Target, an SRPBCC family protein from Bacteroidota: MKLTKFLCLLVIILLGSRNINAQKSNANITLTKVVDTSADNVWDKLRQLDDIDKYSSAISKVKWTGEKGIGGQRVCTSADGQGYFKESIIAFDDQNRTYTYALVEGVPTKGMINNFKVIDLGYQKSMIVWTSNYDQFMKNPQMTEKQFLGFLNQSASEMIANVAIAAVK

Starting design, a 63-residue minibinder: MSEAEEEEMLAFLGFMRSFFRKQLENNPNLSEEERKETKKWSKWFDKRFRKFKREFERKRRRR

The site combined a target helix bearing F148, F151 and Q154, strands bearing Y84, F85 and E105, and loops around A58, Q82, P108 and M143. The binder's first helix laid F12, F15, M16 and F19 against this largely hydrophobic surface, while its second helix met the target around Q82, Q142 and Q147. All structures and binding outcomes here were computational predictions, and none came from an assay.

## Variant 1: E8M/F49L

With E8M/F49L in place, the binder was predicted to underperform the parent sequence, initially the starting design. Binder E8 had sat near the like-charged target E105, whereas methionine reached target G106, V107, P108 and M138. On the second helix, L49 lost phenylalanine's contact with target Q82, and binder A11 also lost its backbone hydrogen bond to target Y84. These losses may have outweighed the relief of charge repulsion.

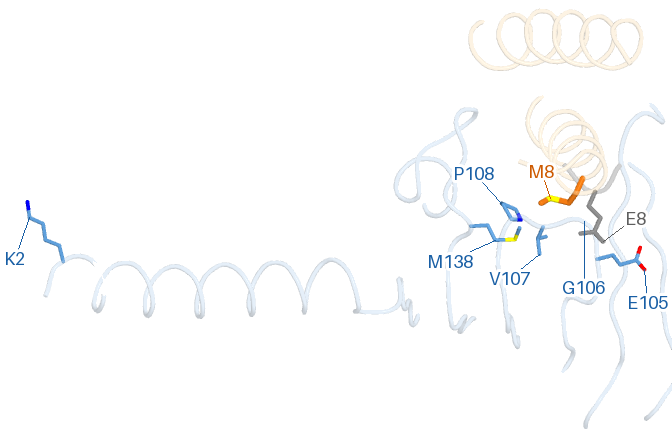
E8M near target E105, G106, V107, P108 and M138, with the old side chain gray, the new one orange and target residues blue. In every panel, a dashed line is a polar contact in that particular model; the text follows the consensus of the predictions, so the two can differ.

## Variant 2: K22R

With K22R, the modelled association with the target seemed to deteriorate. Arginine kept lysine's contacts with target loop residues S57 and A79 and added a hydrogen bond to the S57 backbone. Binder W44 lost touch with target Q147, but the contacts offered no clear explanation for the decline.

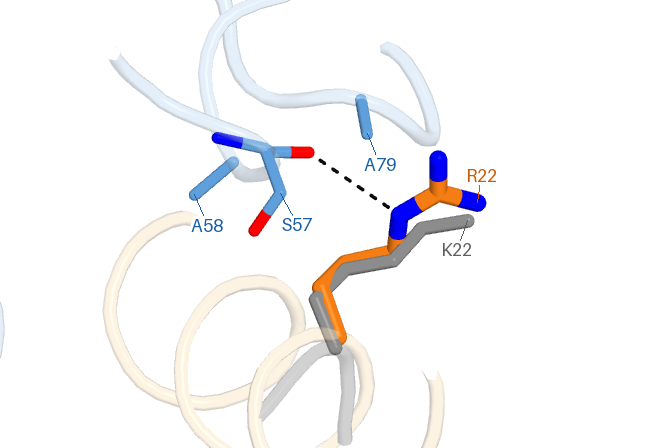
K22R beside target S57, A58 and A79.

## Variant 3: F12Y/F20W/F45Y

Introduced into the parent sequence, F12Y/F20W/F45Y produced a large loss in predicted binding, and the binder could not be placed reliably. Its F12 had occupied a hydrophobic pocket lined by target V107, P108, M143, F148 and F151. Binder F20 had touched target F151, and binder F45 had met target M143 and Q147. Every replacement added bulk, and a hydroxyl in the pocket may have been costly, but their effects could not be separated.

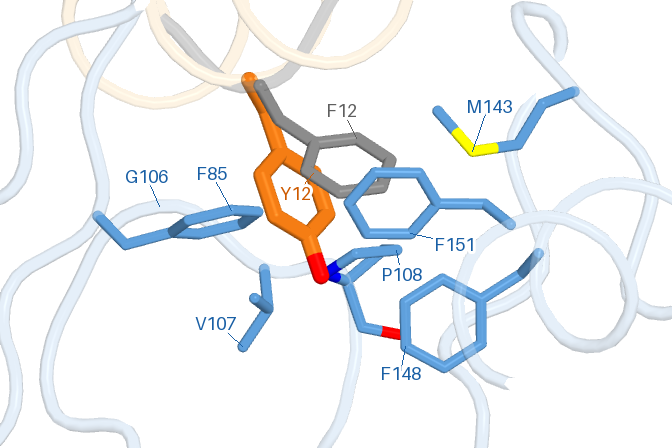
F12Y, laid onto the parent's pose, among target F85, V107, P108, M143, F148 and F151.

## Variant 4: M1I/A11G/K22P

With M1I/A11G/K22P, the design likely ranked far below the parent sequence as a predicted binder. No dependable pose emerged. Binder M1 had made no lasting contact, while A11 had rested on target Y84 and K22 on target S57 and A79. Glycine and proline both tend to destabilize helices, so they may have disrupted the main binding helix.

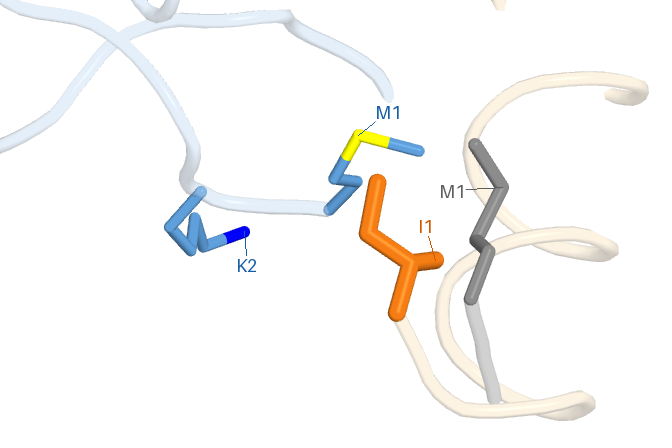
M1I, laid onto the parent's pose, with target M1 and K2.

## Variant 5: F15Q/K22Q/W41L

Predicted binding after F15Q/K22Q/W41L was, tentatively, much reduced, and the pose was uncertain. Binder F15 had filled a hollow formed by target A58, I59, S78, G83, Y84, F85 and F151, a plausibly poor home for a polar amide. The other replacements altered binder side chains that had met target S57 and A79 (K22) and Q147 and G150 (W41), and could also have contributed.

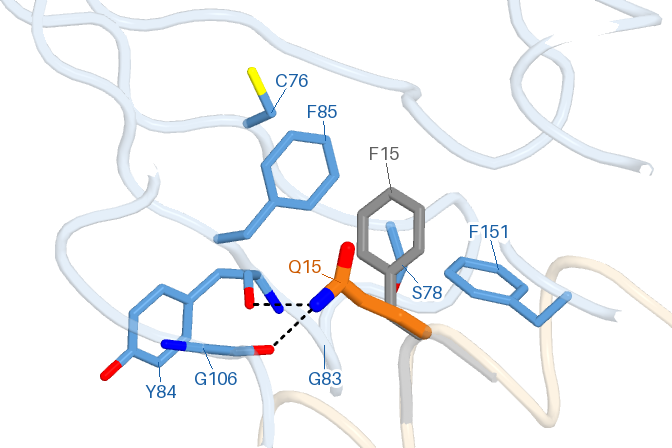
F15Q among target C76, S78, G83, Y84, F85 and F151.

## Variant 6: F19I/F45W

With F19I/F45W in place, the binder was predicted to fall far short of the parent sequence, with no trustworthy placement. Binder F19 had spanned target A58, F151, Q154 and S155, and binder F45 had lain against target M143 and Q147. Isoleucine may have underfilled the first space, or tryptophan crowded the second.

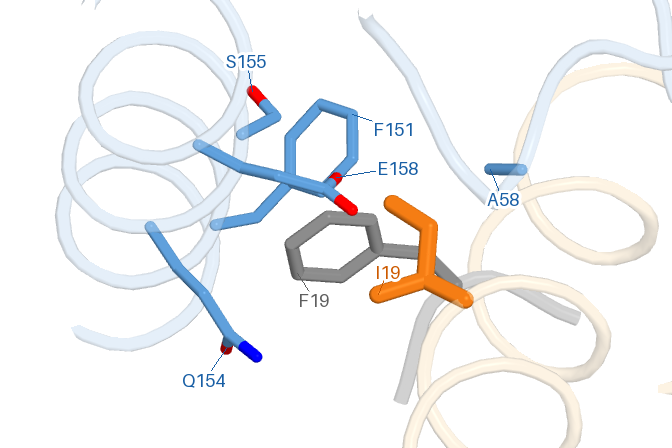
F19I beside target A58, F151, Q154, S155 and E158.

## Variant 7: F12I

With F12I, the modelled association seemed to improve greatly. Isoleucine kept target G106, V107 and P108 but gave up the ring's contacts with M143, F148 and F151. Binder E8 gained a hydrogen bond to the target G106 backbone and no longer sat unfavorably close to target E105, although binder A11 lost its backbone bond to target Y84. A smaller hydrophobic side chain may have let the helix seat more comfortably. This variant became the parent sequence.

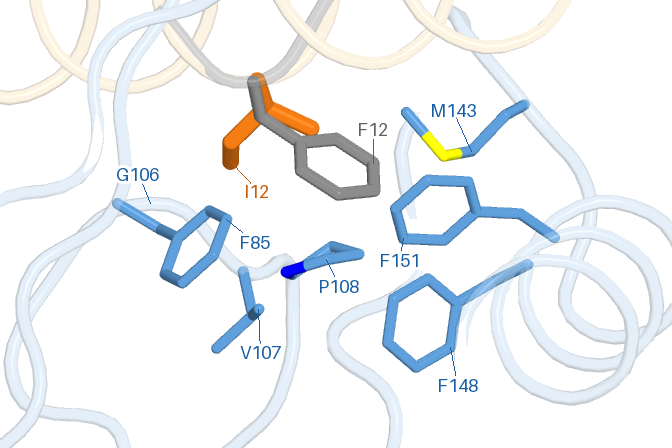
F12I among target G106, V107, P108, M143, F148 and F151.

## Variant 8: E8D/F20Y

Introduced into the parent sequence, E8D/F20Y produced a gain in predicted binding. Binder D8 preserved glutamate's contacts, including the bond to the target G106 backbone. Binder Y20 traded contact with target F151 for a hydrogen bond to Q154, an amide well suited to a hydroxyl partner. Meanwhile, binder E5 formed a salt bridge with target K110, and binder I12 shifted from target G106 and V107 to F148 and F151. Neither replacement could be credited alone, and both were carried forward.

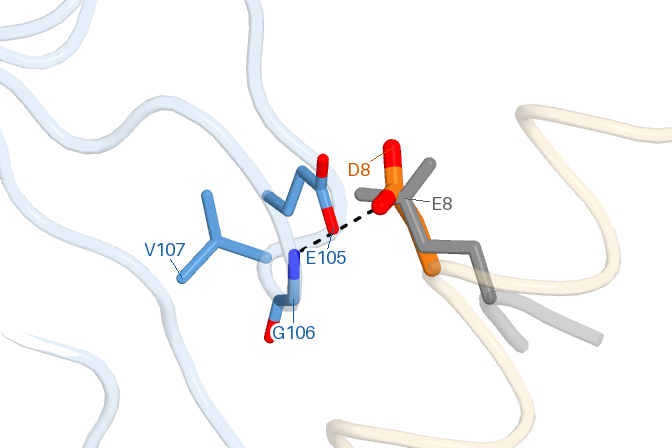
E8D beside target E105, G106 and V107.

## Variant 9: G14A/W41A

With G14A/W41A, the design likely ranked alongside the parent sequence in predicted binding. Binder G14 had only grazed target S78, Q82 and G83, and alanine settled against Q82. Truncating binder W41 removed a faint contact with target Q147, and binder Q23 lost a hydrogen bond to target S57. The tryptophan appeared dispensable, unless the changes offset each other. The parent was retained.

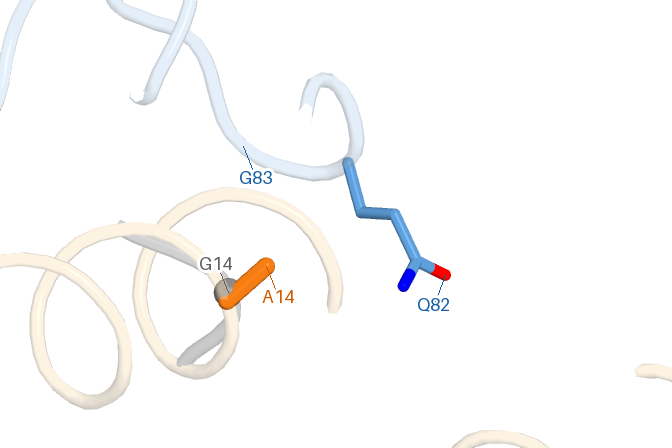
G14A beside target Q82 and G83.

## Variant 10: E5D/F15I/R17Y

Predicted binding after E5D/F15I/R17Y was, tentatively, greatly reduced. The binder lost its salt bridges from E5 to target K110 and from R17 to target D80, as neither new side chain found a steady partner. Binder I15 stayed in its hollow but no longer reached target A58 or I59. Lost charge pairing and poorer filling could both have mattered.

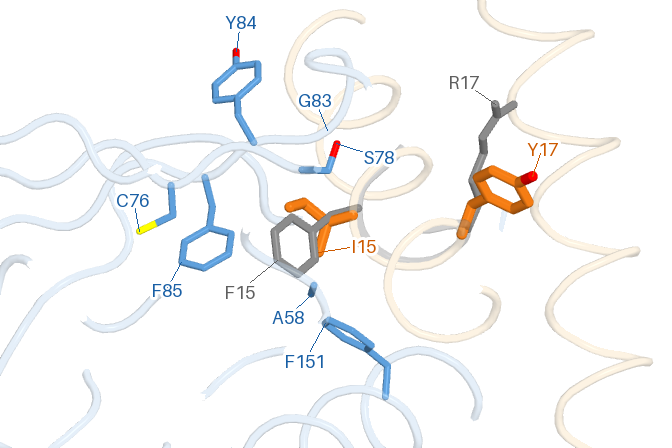
F15I and R17Y, with target A58, S78, G83, Y84, F85 and F151.

## Variant 11: A11D

With A11D in place, the binder was predicted to underperform the parent sequence severely, and no reliable pose was found. Binder A11 had sat against target Y84. Aspartate probably forced a larger, charged group into a close fit where water could not easily reach it.

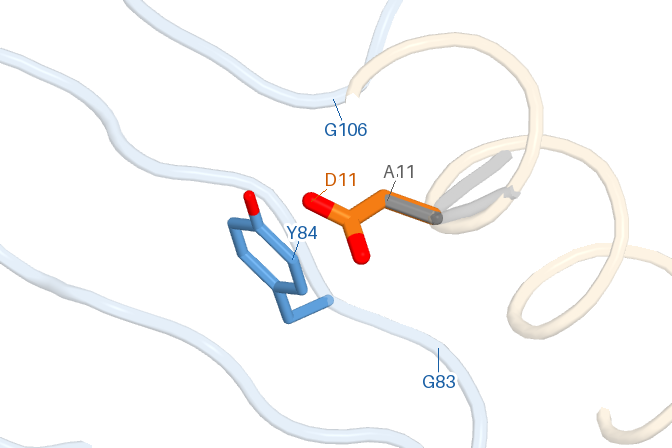
A11D, laid onto the parent's pose, near target G83, Y84 and G106.

## Variant 12: E5H/F19A

With E5H/F19A, the modelled association seemed to weaken. Binder H5 did not maintain the salt bridge to target K110. Binder A19 kept target F151 but lost A58, Q154 and S155, and binder I12 drew away from target F148 and F151. Removing the ring may have loosened neighboring packing, though the lost charge pair was also a candidate.

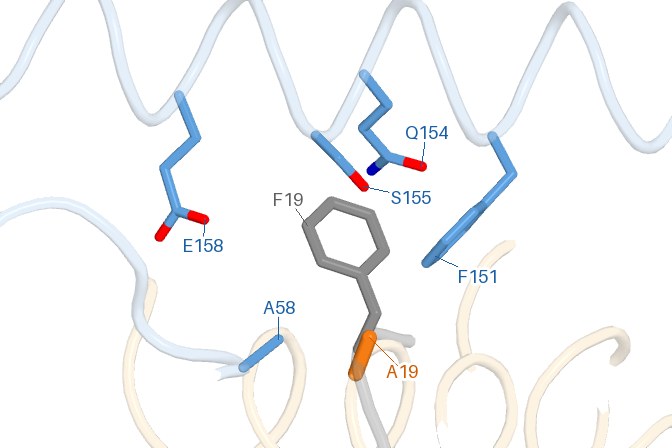
F19A beside target A58, F151, Q154, S155 and E158.

## Variant 13: A11Y/L13N

Introduced into the parent sequence, A11Y/L13N produced a large loss in predicted binding. Binder Y11 still touched target Y84, while binder N13 exchanged leucine's packing against target Q142 and M143 for a hydrogen bond to Q142. Binder M9 moved from target Q142 to P108 and M138. The bulky tyrosine may have displaced the helix, and the new bond may not have repaid the lost hydrophobic contact.

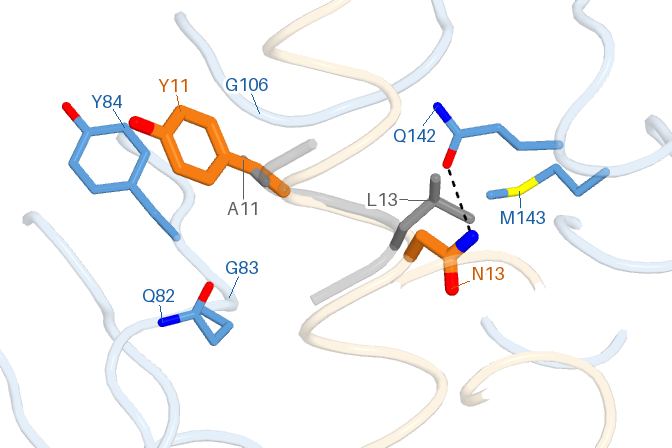
A11Y and L13N, with target G83, Y84, G106, Q142 and M143.

## Variant 14: A4R/F15M/W44F

With A4R/F15M/W44F, the design likely ranked above the parent sequence as a predicted binder. Binder A4 had lacked a steady partner, whereas arginine formed a salt bridge with target E105 and a hydrogen bond to Y84. Flexible, nonpolar M15 kept target A58, I59, G83, Y84 and F85 while releasing S78 and F151. Binder position 44 only brushed target Q142 and Q147 before and after. The new charge pair was a plausible source of the gain, but was not tested alone. All three replacements entered the parent sequence.

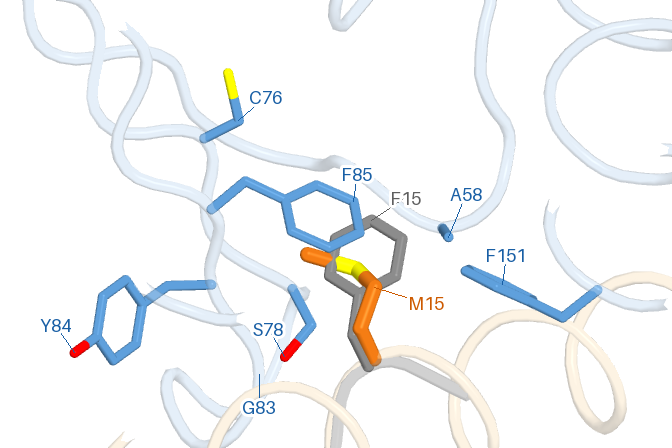
F15M among target A58, S78, G83, Y84, F85 and F151.

## Variant 15: F49Y

Predicted binding after F49Y was, tentatively, unchanged. Tyrosine lay against target Q82 as phenylalanine had, and binder M15 picked up target S78. The ring seemed to supply the contact, with the hydroxyl adding no hydrogen bond to the target. The parent kept F49.

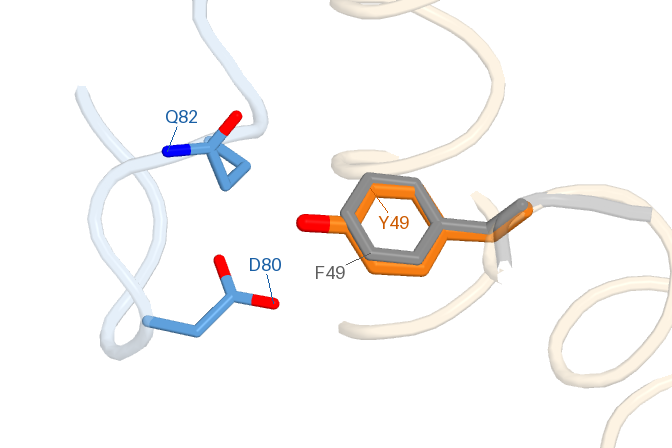
F49Y near target D80 and Q82.

## Variant 16: E7V/F19I

With E7V/F19I in place, the binder was predicted to trail the parent sequence. Binder position 7 only skimmed target Y84 with either side chain. Binder I19 kept target A58, F151 and S155 but lost Q154, and the hydrogen bonds from binder Y20 and Q23 to target Q154 and S57 disappeared. The phenyl ring may have supported this part of the interface, although valine's weak helix preference could also have hurt.

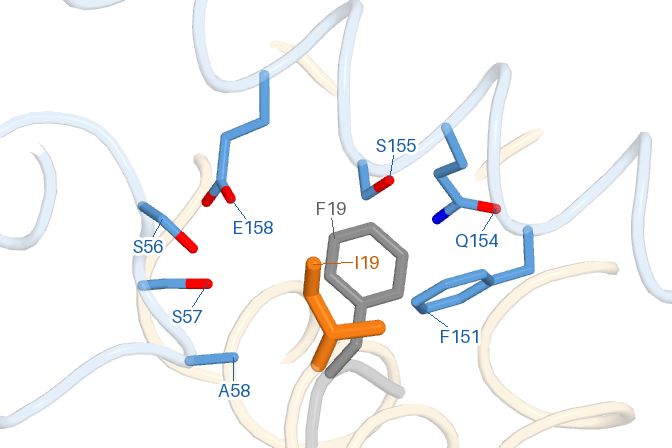
F19I near target S57, A58, F151, Q154 and S155.

## Variant 17: F19N/F45R

With F19N/F45R, the modelled association seemed to deteriorate sharply. Binder N19 hydrogen-bonded to target Q154 and kept A58 and F151, but lost S155. Binder R45 gave up target M143 and hydrogen-bonded to Q147 and the Q142 backbone. The bonds from binder Y20 and Q23 to target Q154 and S57 again vanished. The new polar contacts apparently could not compensate for the missing aromatic packing.

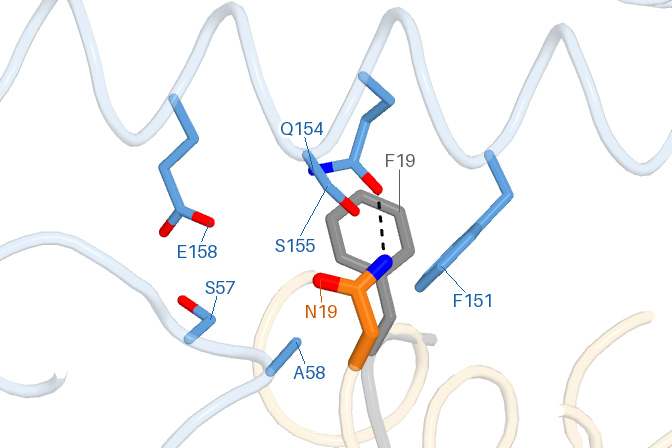
F19N, with the parent laid onto the new pose, near target S57, A58, F151, Q154 and S155.

## Variant 18: A11L/F49I/F52G

Introduced into the parent sequence, A11L/F49I/F52G produced a large loss in predicted binding. Binder L11 touched target Y84 and G106, as alanine had, but binder R4 lost its hydrogen bond to Y84. Binder I49 and G52 kept only traces of the phenylalanines' contacts with target Q82 and Q142, respectively. Crowding at position 11, the missing rings and a helix-weakening glycine were all possible causes.

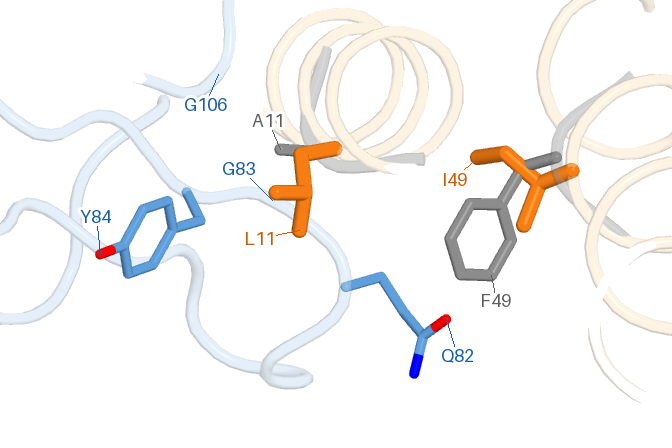
A11L and F49I, with target Q82, G83, Y84 and G106.

## What the predictions favored

The best design was variant 14, which carried A4R/E8D/F12I/F15M/F20Y/W44F. It had a confidently modelled interface and was predicted to bind far better than the starting design.

Final sequence: MSEREEEDMLAILGMMRSFYRKQLENNPNLSEEERKETKKWSKFFDKRFRKFKREFERKRRRR

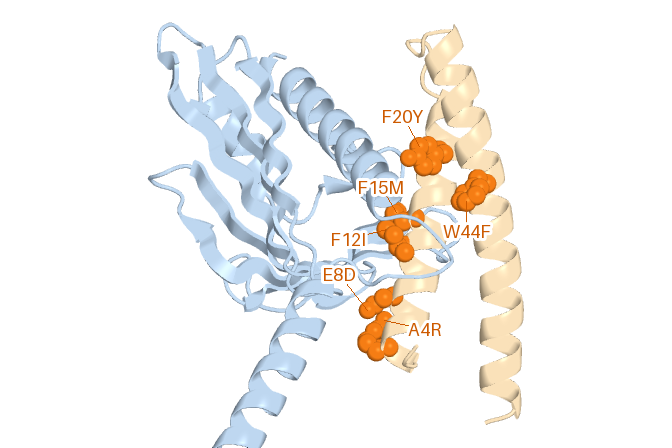
The final complex, with the target pale blue, the binder pale orange and side chains that differ from the start as orange spheres.

The predictions favored a hydrophobic face on the binder's first helix, sized to fit the target. The clearest case was isoleucine rather than phenylalanine at position 12, facing target F85, P108, M143, F148 and F151. Position 11 favored alanine against target Y84: aspartate fared badly alone, as did glycine, leucine and tyrosine in combinations. Position 15 accommodated methionine or phenylalanine by target A58, I59 and F85. Position 19 did best as phenylalanine against the target helix, though it was never varied alone. Binder L13 and the unvaried M16 covered target M143.

Around this core, the favored design paired binder R4 with target E105 and Y84, D8 with the G106 backbone, R17 with D80, Y20 with Q154, and Q23 with S57 and E158. On the second helix, it kept F45 against target M143 and Q147, an aromatic ring at 49 against Q82, and F52 against Q142.

The predictions argued against bulk or charge at binder position 11 and arginine at 22. Less directly, they disfavored glycine or proline substitutions within the helices, and trading hydrophobic packing at 13, 15, 19 or 45 for polar side chains, even ones that made new hydrogen bonds.